Nanobody variants against a DUF86 domain-containing protein

The surface this nanobody covers is largely helical, formed by two stretches near opposite ends of the target, a DUF86 domain-containing protein from Cyanobacteriota. All structures and effects on binding described here come from computation, and none has been measured.

Target sequence: MITDRDRQSLVDIINSITLAGEYLQHKSQADFEQDPILQDAIIRRIEIVGEAAARLSETARNEMQAVSWKQIIGMRNIMIHQYDRVDLQLVWDTVTQAFPRLIQSLQPYL

Starting nanobody: EVQLVESGGGLVQPGGSLTLSCAASGFTYRDLYSAWYRQAPGKKRELVAGIIPGGATNYDDSVKGRFTISRDNAKNSVYLQMNSLRAEDTAVYYCARLLLLSPTYARWVWGQGTLVTVSS

The two are predicted to dock like this:
Amino acid sequence: MITDRDRQSLVDIINSITLAGEYLQHKSQADFEQDPILQDAIIRRIEIVGEAAARLSETARNEMQAVSWKQIIGMRNIMIHQYDRVDLQLVWDTVTQAFPRLIQSLQPYL
Amino acid sequence: EVQLVESGGGLVQPGGSLTLSCAASGFTYRDLYSAWYRQAPGKKRELVAGIIPGGATNYDDSVKGRFTISRDNAKNSVYLQMNSLRAEDTAVYYCARLLLLSPTYARWVWGQGTLVTVSS
């Protein structure tokens, strides 16, 4: 059973996802890749998503089997390569492609 | 209470076009995600297209290139432009929106559905 606390974590996830999308509004991929401040803002949203996902109960994560919660929780670490270089293509693809699909997959549980 | 009102459904010939619209009424703090689902007779409801604030979208493969979801924030409305319609697109189309109704509370809200019939 997904609790009210779990639902609040899902809301936090979705809100950070949508803010990341808004930050990229009217931006090309080239614009994003040339703007370190924008890059930092997006990565911060991604960190908040991972933190909120980590707060979900194990019961809630088990009910949401279509979602790869381990991948979401570790998402920031995947995006930061050795020597603290950011994989900008992966960040772009995550915000523009994976995030809408993630929100859609959460529909049955809200 | 928030309500979604769909419009734009109807009878159209194969190859034709329709625009569905979905307007939200009532107070919302913020719109988080909007989607169109469809349900053909005897089938389960399935995603057609979704959009987040900022404009990133996702589509079912069967409609890519033919359907376009869009938002108009000023009108609090979401649209589905359907082109090159086929008989298999015949279904009841539902607007679903994830709405933040207070700073700490969000829920999915569904419209009543609008029928799209594609037949020669």

Residues are numbered sequentially along each chain, not by an antibody scheme. Each variant is made from, and compared with, the baseline, meaning the best design so far.

1. Q: What is the effect of L to F at position 100, in the binder's CDR3?
A: The variant scores below the baseline. Binder L100 only grazes target V11, and with phenylalanine the model finds no reliable placement for the nanobody. The larger, rigid ring may fit poorly here.

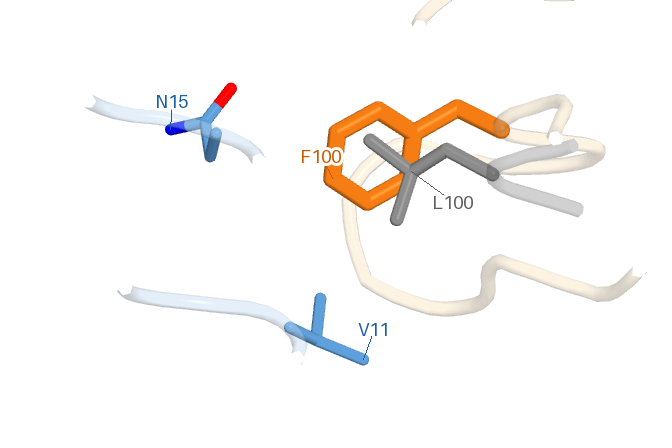
L to F at position 100 near target V11 and N15, with the old side chain gray, the new one orange and target residues blue. The close-ups each come from a single predicted structure, whose polar contacts are dashed; the discussion ignores those that don't recur across predictions.

2. Q: How does R to K at position 30, in CDR1, compare?
A: It is predicted to be neutral, and arginine stays. Binder R30 hydrogen-bonds to target N15 and T18, lies against L19 and forms a salt bridge with E22. Lysine keeps only the salt bridge, suggesting that the charge matters most, although contacts also shift elsewhere: the backbone of binder L32, for example, gains a hydrogen bond to target T18.

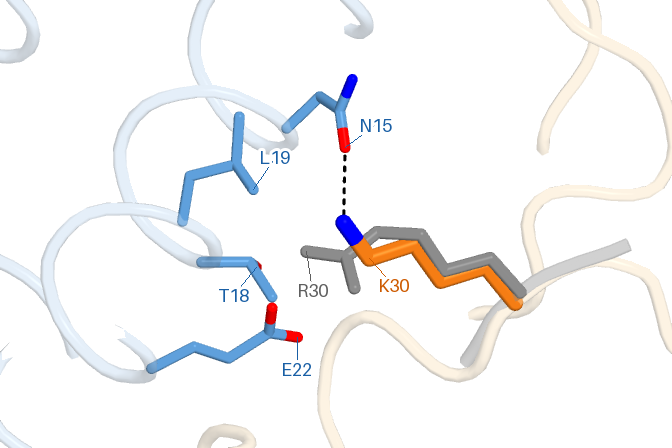
R to K at position 30, with target N15, T18, L19 and E22.

3. Q: What follows from P to T at position 53, in CDR2?
A: The calculation disfavors it. Binder P53 rests against target T18 and E22, whereas the threonine variant cannot be docked with confidence. Proline restricts the backbone and may hold this loop in a suitable shape.

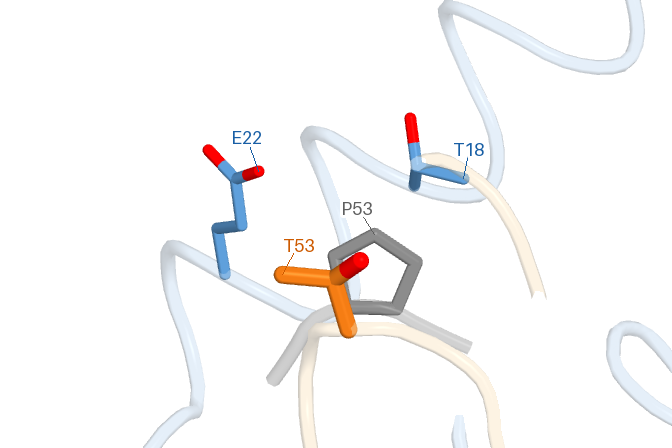
P to T at position 53, beside target T18 and E22.

4. Q: How does A to V at position 106, in CDR3, fare?
A: It scores above the baseline and is carried forward. Both side chains contact target V11. Valine's two extra methyl groups probably fill the space against this nonpolar partner more completely.

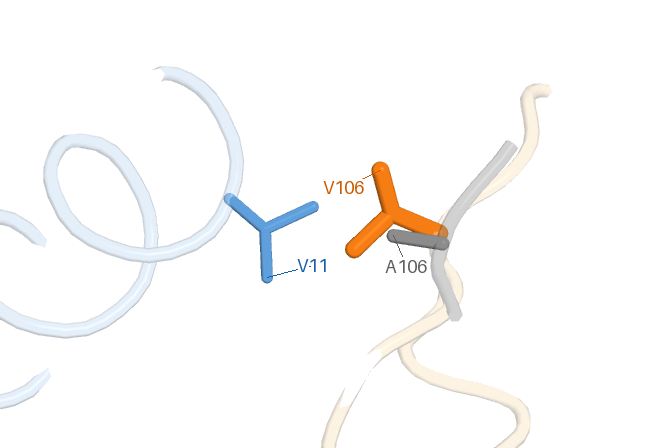
A to V at position 106, next to target V11.

5. Q: What does L to I at position 100 do?
A: The predicted effect is strongly negative. In this baseline, binder L100 just brushes target N15; with isoleucine, the binding arrangement is uncertain. So faint a contact does not explain the drop, but the result with phenylalanine also suggests that CDR3 depends on leucine's particular shape.

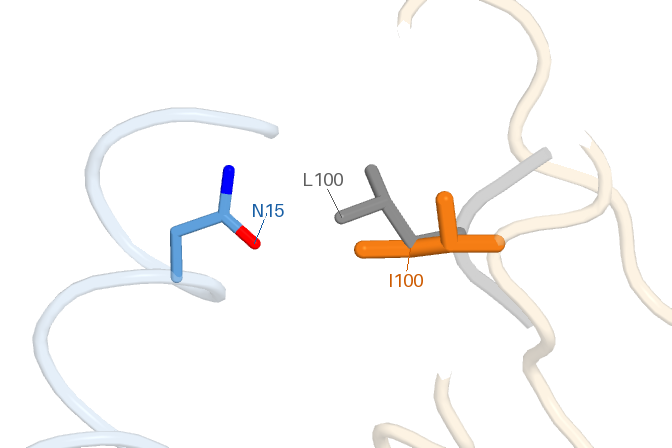
L to I at position 100, with target N15.

6. Q: What happens with W to F at position 108, in CDR3?
A: The variant is less likely to bind, by the model. Either ring meets target Q107 and L110. Nearby, target Q104 gains a hydrogen bond from binder N58 but loses its contact with binder Y33. Tryptophan's broader surface may cover this patch better.

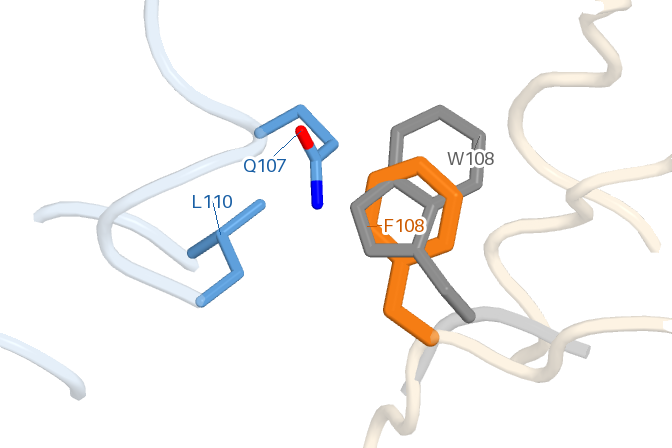
W to F at position 108, alongside target Q107 and L110.

7. Q: How does Y to S at position 33, in CDR1, compare?
A: It scores far below the baseline. Binder Y33 lies against target I103 and Q104, and the serine variant has no dependable modelled pose. Serine retains a hydroxyl but is presumably too short to replace the ring's packing.

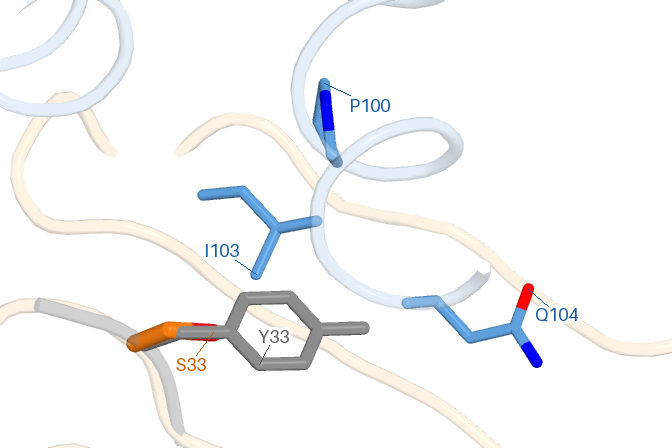
Y to S at position 33, overlaid on the baseline's pose, with target P100, I103 and Q104.

8. Q: What is the effect of A to F at position 56, in CDR2?
A: The calculation strongly favors it, and it joins V106 in the baseline. Alanine touches target T96 and P100; phenylalanine keeps T96, leaves P100 and reaches G21 and L24. The ring thus spans both helical stretches, probably burying nonpolar surface beyond a methyl group's reach.

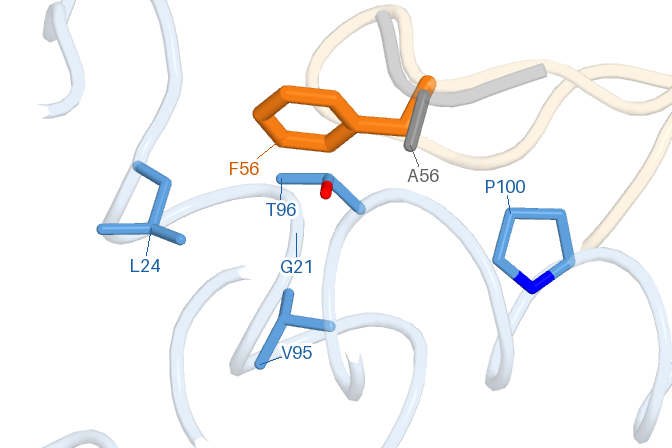
A to F at position 56, among target G21, L24, V95, T96 and P100.

9. Q: What follows from Y to E at position 105, in CDR3?
A: The variant scores about level with the baseline, which keeps tyrosine. Neither residue makes a lasting contact with the target, which likely explains why exchanging a ring for a negative charge matters so little.

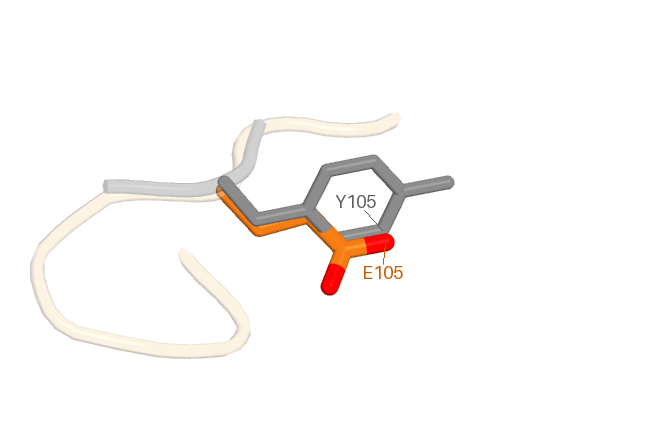
Y to E at position 105, with no target residue close enough to be drawn.

10. Q: How does P to K at position 53 fare?
A: The mutation is predicted to be deleterious. Proline contacts target T18 and E22, while lysine touches only E22 and forms no modelled salt bridge. A nearby opposite charge apparently does not compensate for losing proline's fit.

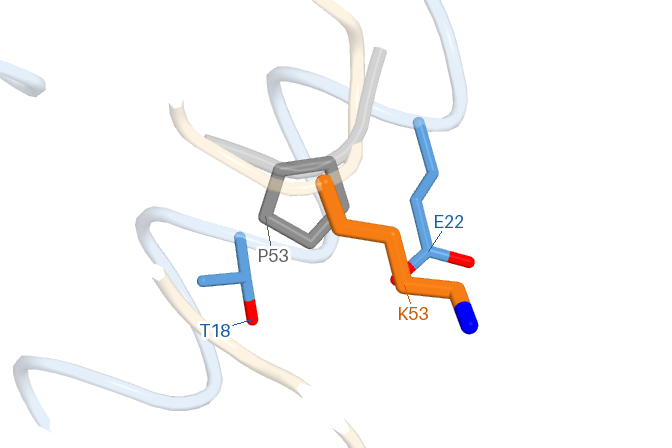
P to K at position 53, with target T18 and E22.

11. Q: What does Y to Q at position 33 do?
A: The model rates this variant much less likely to bind. Glutamine still touches target I103 and replaces packing against Q104 with a hydrogen bond, while binder V106 gains contact with target L110. Taken with the serine result, this suggests that the aromatic ring supplies something smaller polar groups cannot.

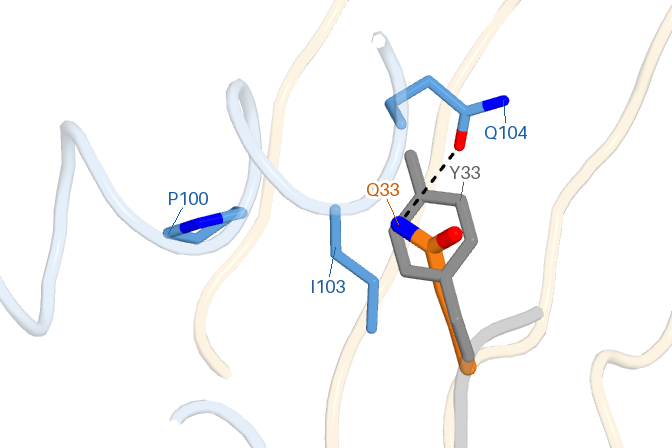
Y to Q at position 33, near target P100, I103 and Q104.

12. Q: What happens with L to A at position 32, in CDR1?
A: The predicted effect is positive, and A32 enters the baseline. Leucine sits against target I14 and T18, whereas alanine merely skims these and I103. Elsewhere, the backbone of binder G54 gains a hydrogen bond to target Q25, binder L100 settles against target N15, and binder P53 replaces F56 against target G21. Removing bulk may let the neighboring loops seat better.

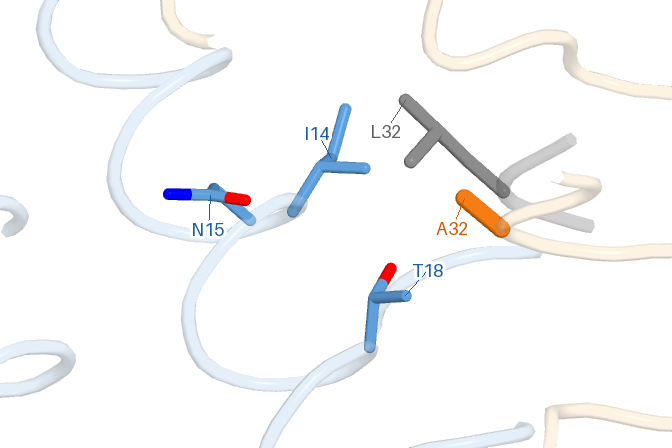
L to A at position 32, with target I14, N15 and T18.

13. Q: How does G to K at position 54, in CDR2, compare?
A: It is strongly disfavored by the calculation. Lysine contacts target G21, L24, Q25 and K27 and hydrogen-bonds to the K27 backbone. However, glycine's backbone bond to Q25 disappears, and binder P53 loses target T18 and G21. The added side chain seems to displace the loop, at a cost the new contacts do not repay.

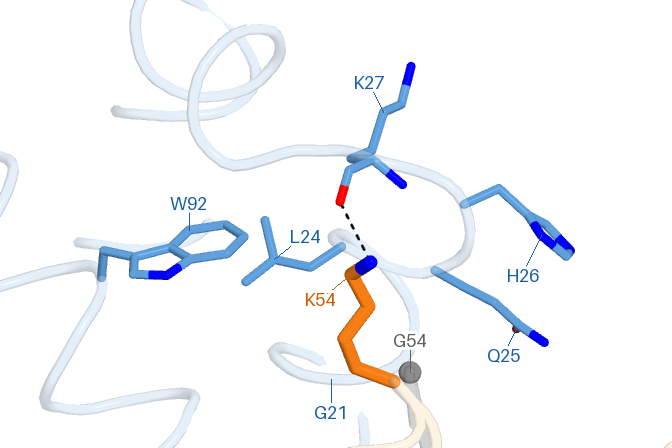
G to K at position 54, with target residues including G21, L24, Q25 and K27.

14. Q: What is the effect of G to S at position 54?
A: The variant scores far below the baseline. Serine touches target G21 and L24 and makes a main-chain hydrogen bond with G21 in place of the one to Q25. Despite gains elsewhere, binder P53 again loses target T18 and G21, and binder F56 loses target L24. Even a small side chain appears to disturb this loop.

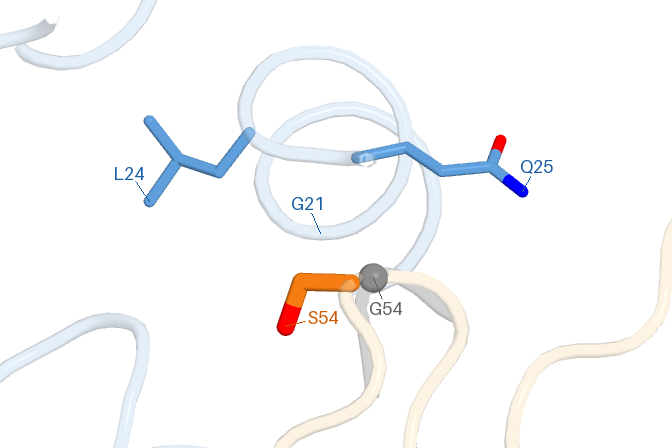
G to S at position 54, beside target G21, L24 and Q25.

15. Q: What follows from F to S at position 56?
A: It is predicted to be strongly deleterious. In this baseline, the ring nestles among target L24, W92, V95 and T96. Serine reaches only T96, and the bond from binder G54 to target Q25 is lost too. As with alanine, a small residue probably leaves this hydrophobic patch poorly covered.

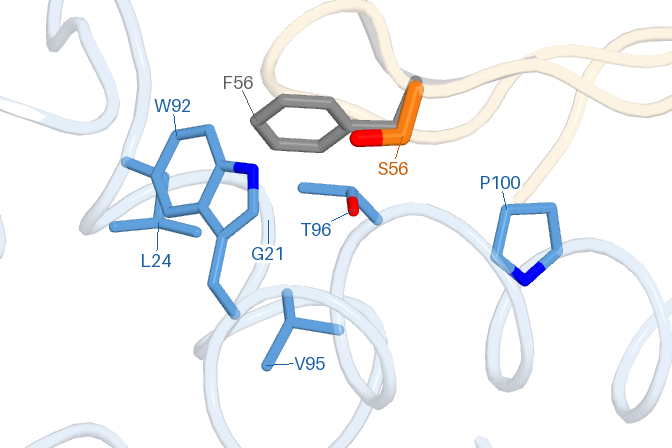
F to S at position 56, with target residues including L24, W92, V95 and T96.

16. Q: How does P to H at position 53 fare?
A: The predicted effect is negative. Histidine retains proline's contacts with target T18 and E22 but loses G21, and binder G54 no longer bonds to target Q25. Three chemically different replacements now point to a role for proline's compact, constrained ring.

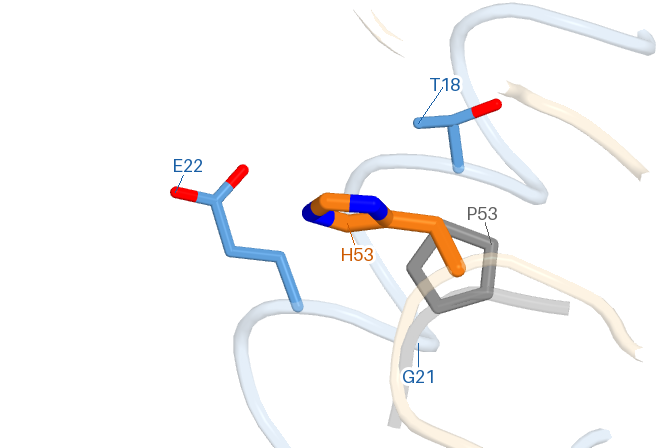
P to H at position 53, near target T18, G21 and E22.

17. Q: What does T to S at position 104, in CDR3, do?
A: The mutation is predicted to be neutral, so threonine remains. Binder T104 leans on target Q8, while serine only brushes Q8 and V11. Threonine's methyl group seems to contribute little.

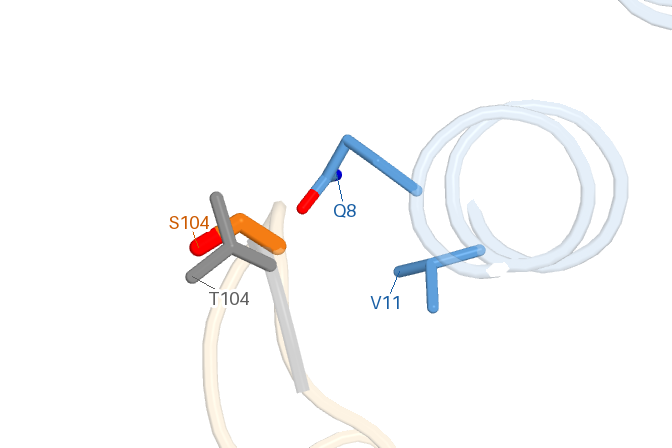
T to S at position 104, with target Q8 and V11.

The best design overall is variant 12, which combines A to V at position 106, A to F at position 56 and L to A at position 32. It scores far above the start, and its interface is modelled with confidence.

Final nanobody: EVQLVESGGGLVQPGGSLTLSCAASGFTYRDAYSAWYRQAPGKKRELVAGIIPGGFTNYDDSVKGRFTISRDNAKNSVYLQMNSLRAEDTAVYYCARLLLLSPTYVRWVWGQGTLVTVSS

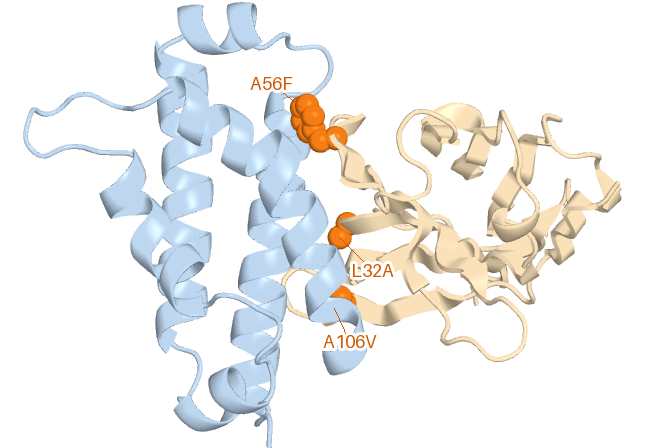
The whole final complex, with the target pale blue, the binder pale orange and side chains that differ from the start as orange spheres.

Against this target, the predictions favor aromatic side chains at three binder positions: F56 on target L24, W92, V95 and T96; Y33 on target P100, I103 and Q104; and W108 on target Q107 and L110. In CDR2 they favor proline at 53 and glycine at 54, whose backbone bonds to target Q25. They also prefer valine at 106 against target V11, leucine at 100, and alanine over leucine at 32. Either arginine or lysine at 30 pairs with target E22, and binder positions 104 and 105 tolerate the mutations tried. By the model, the changes to avoid are shrinking the three aromatic residues, replacing binder P53 or L100, and adding a side chain at 54, even one that brings new contacts.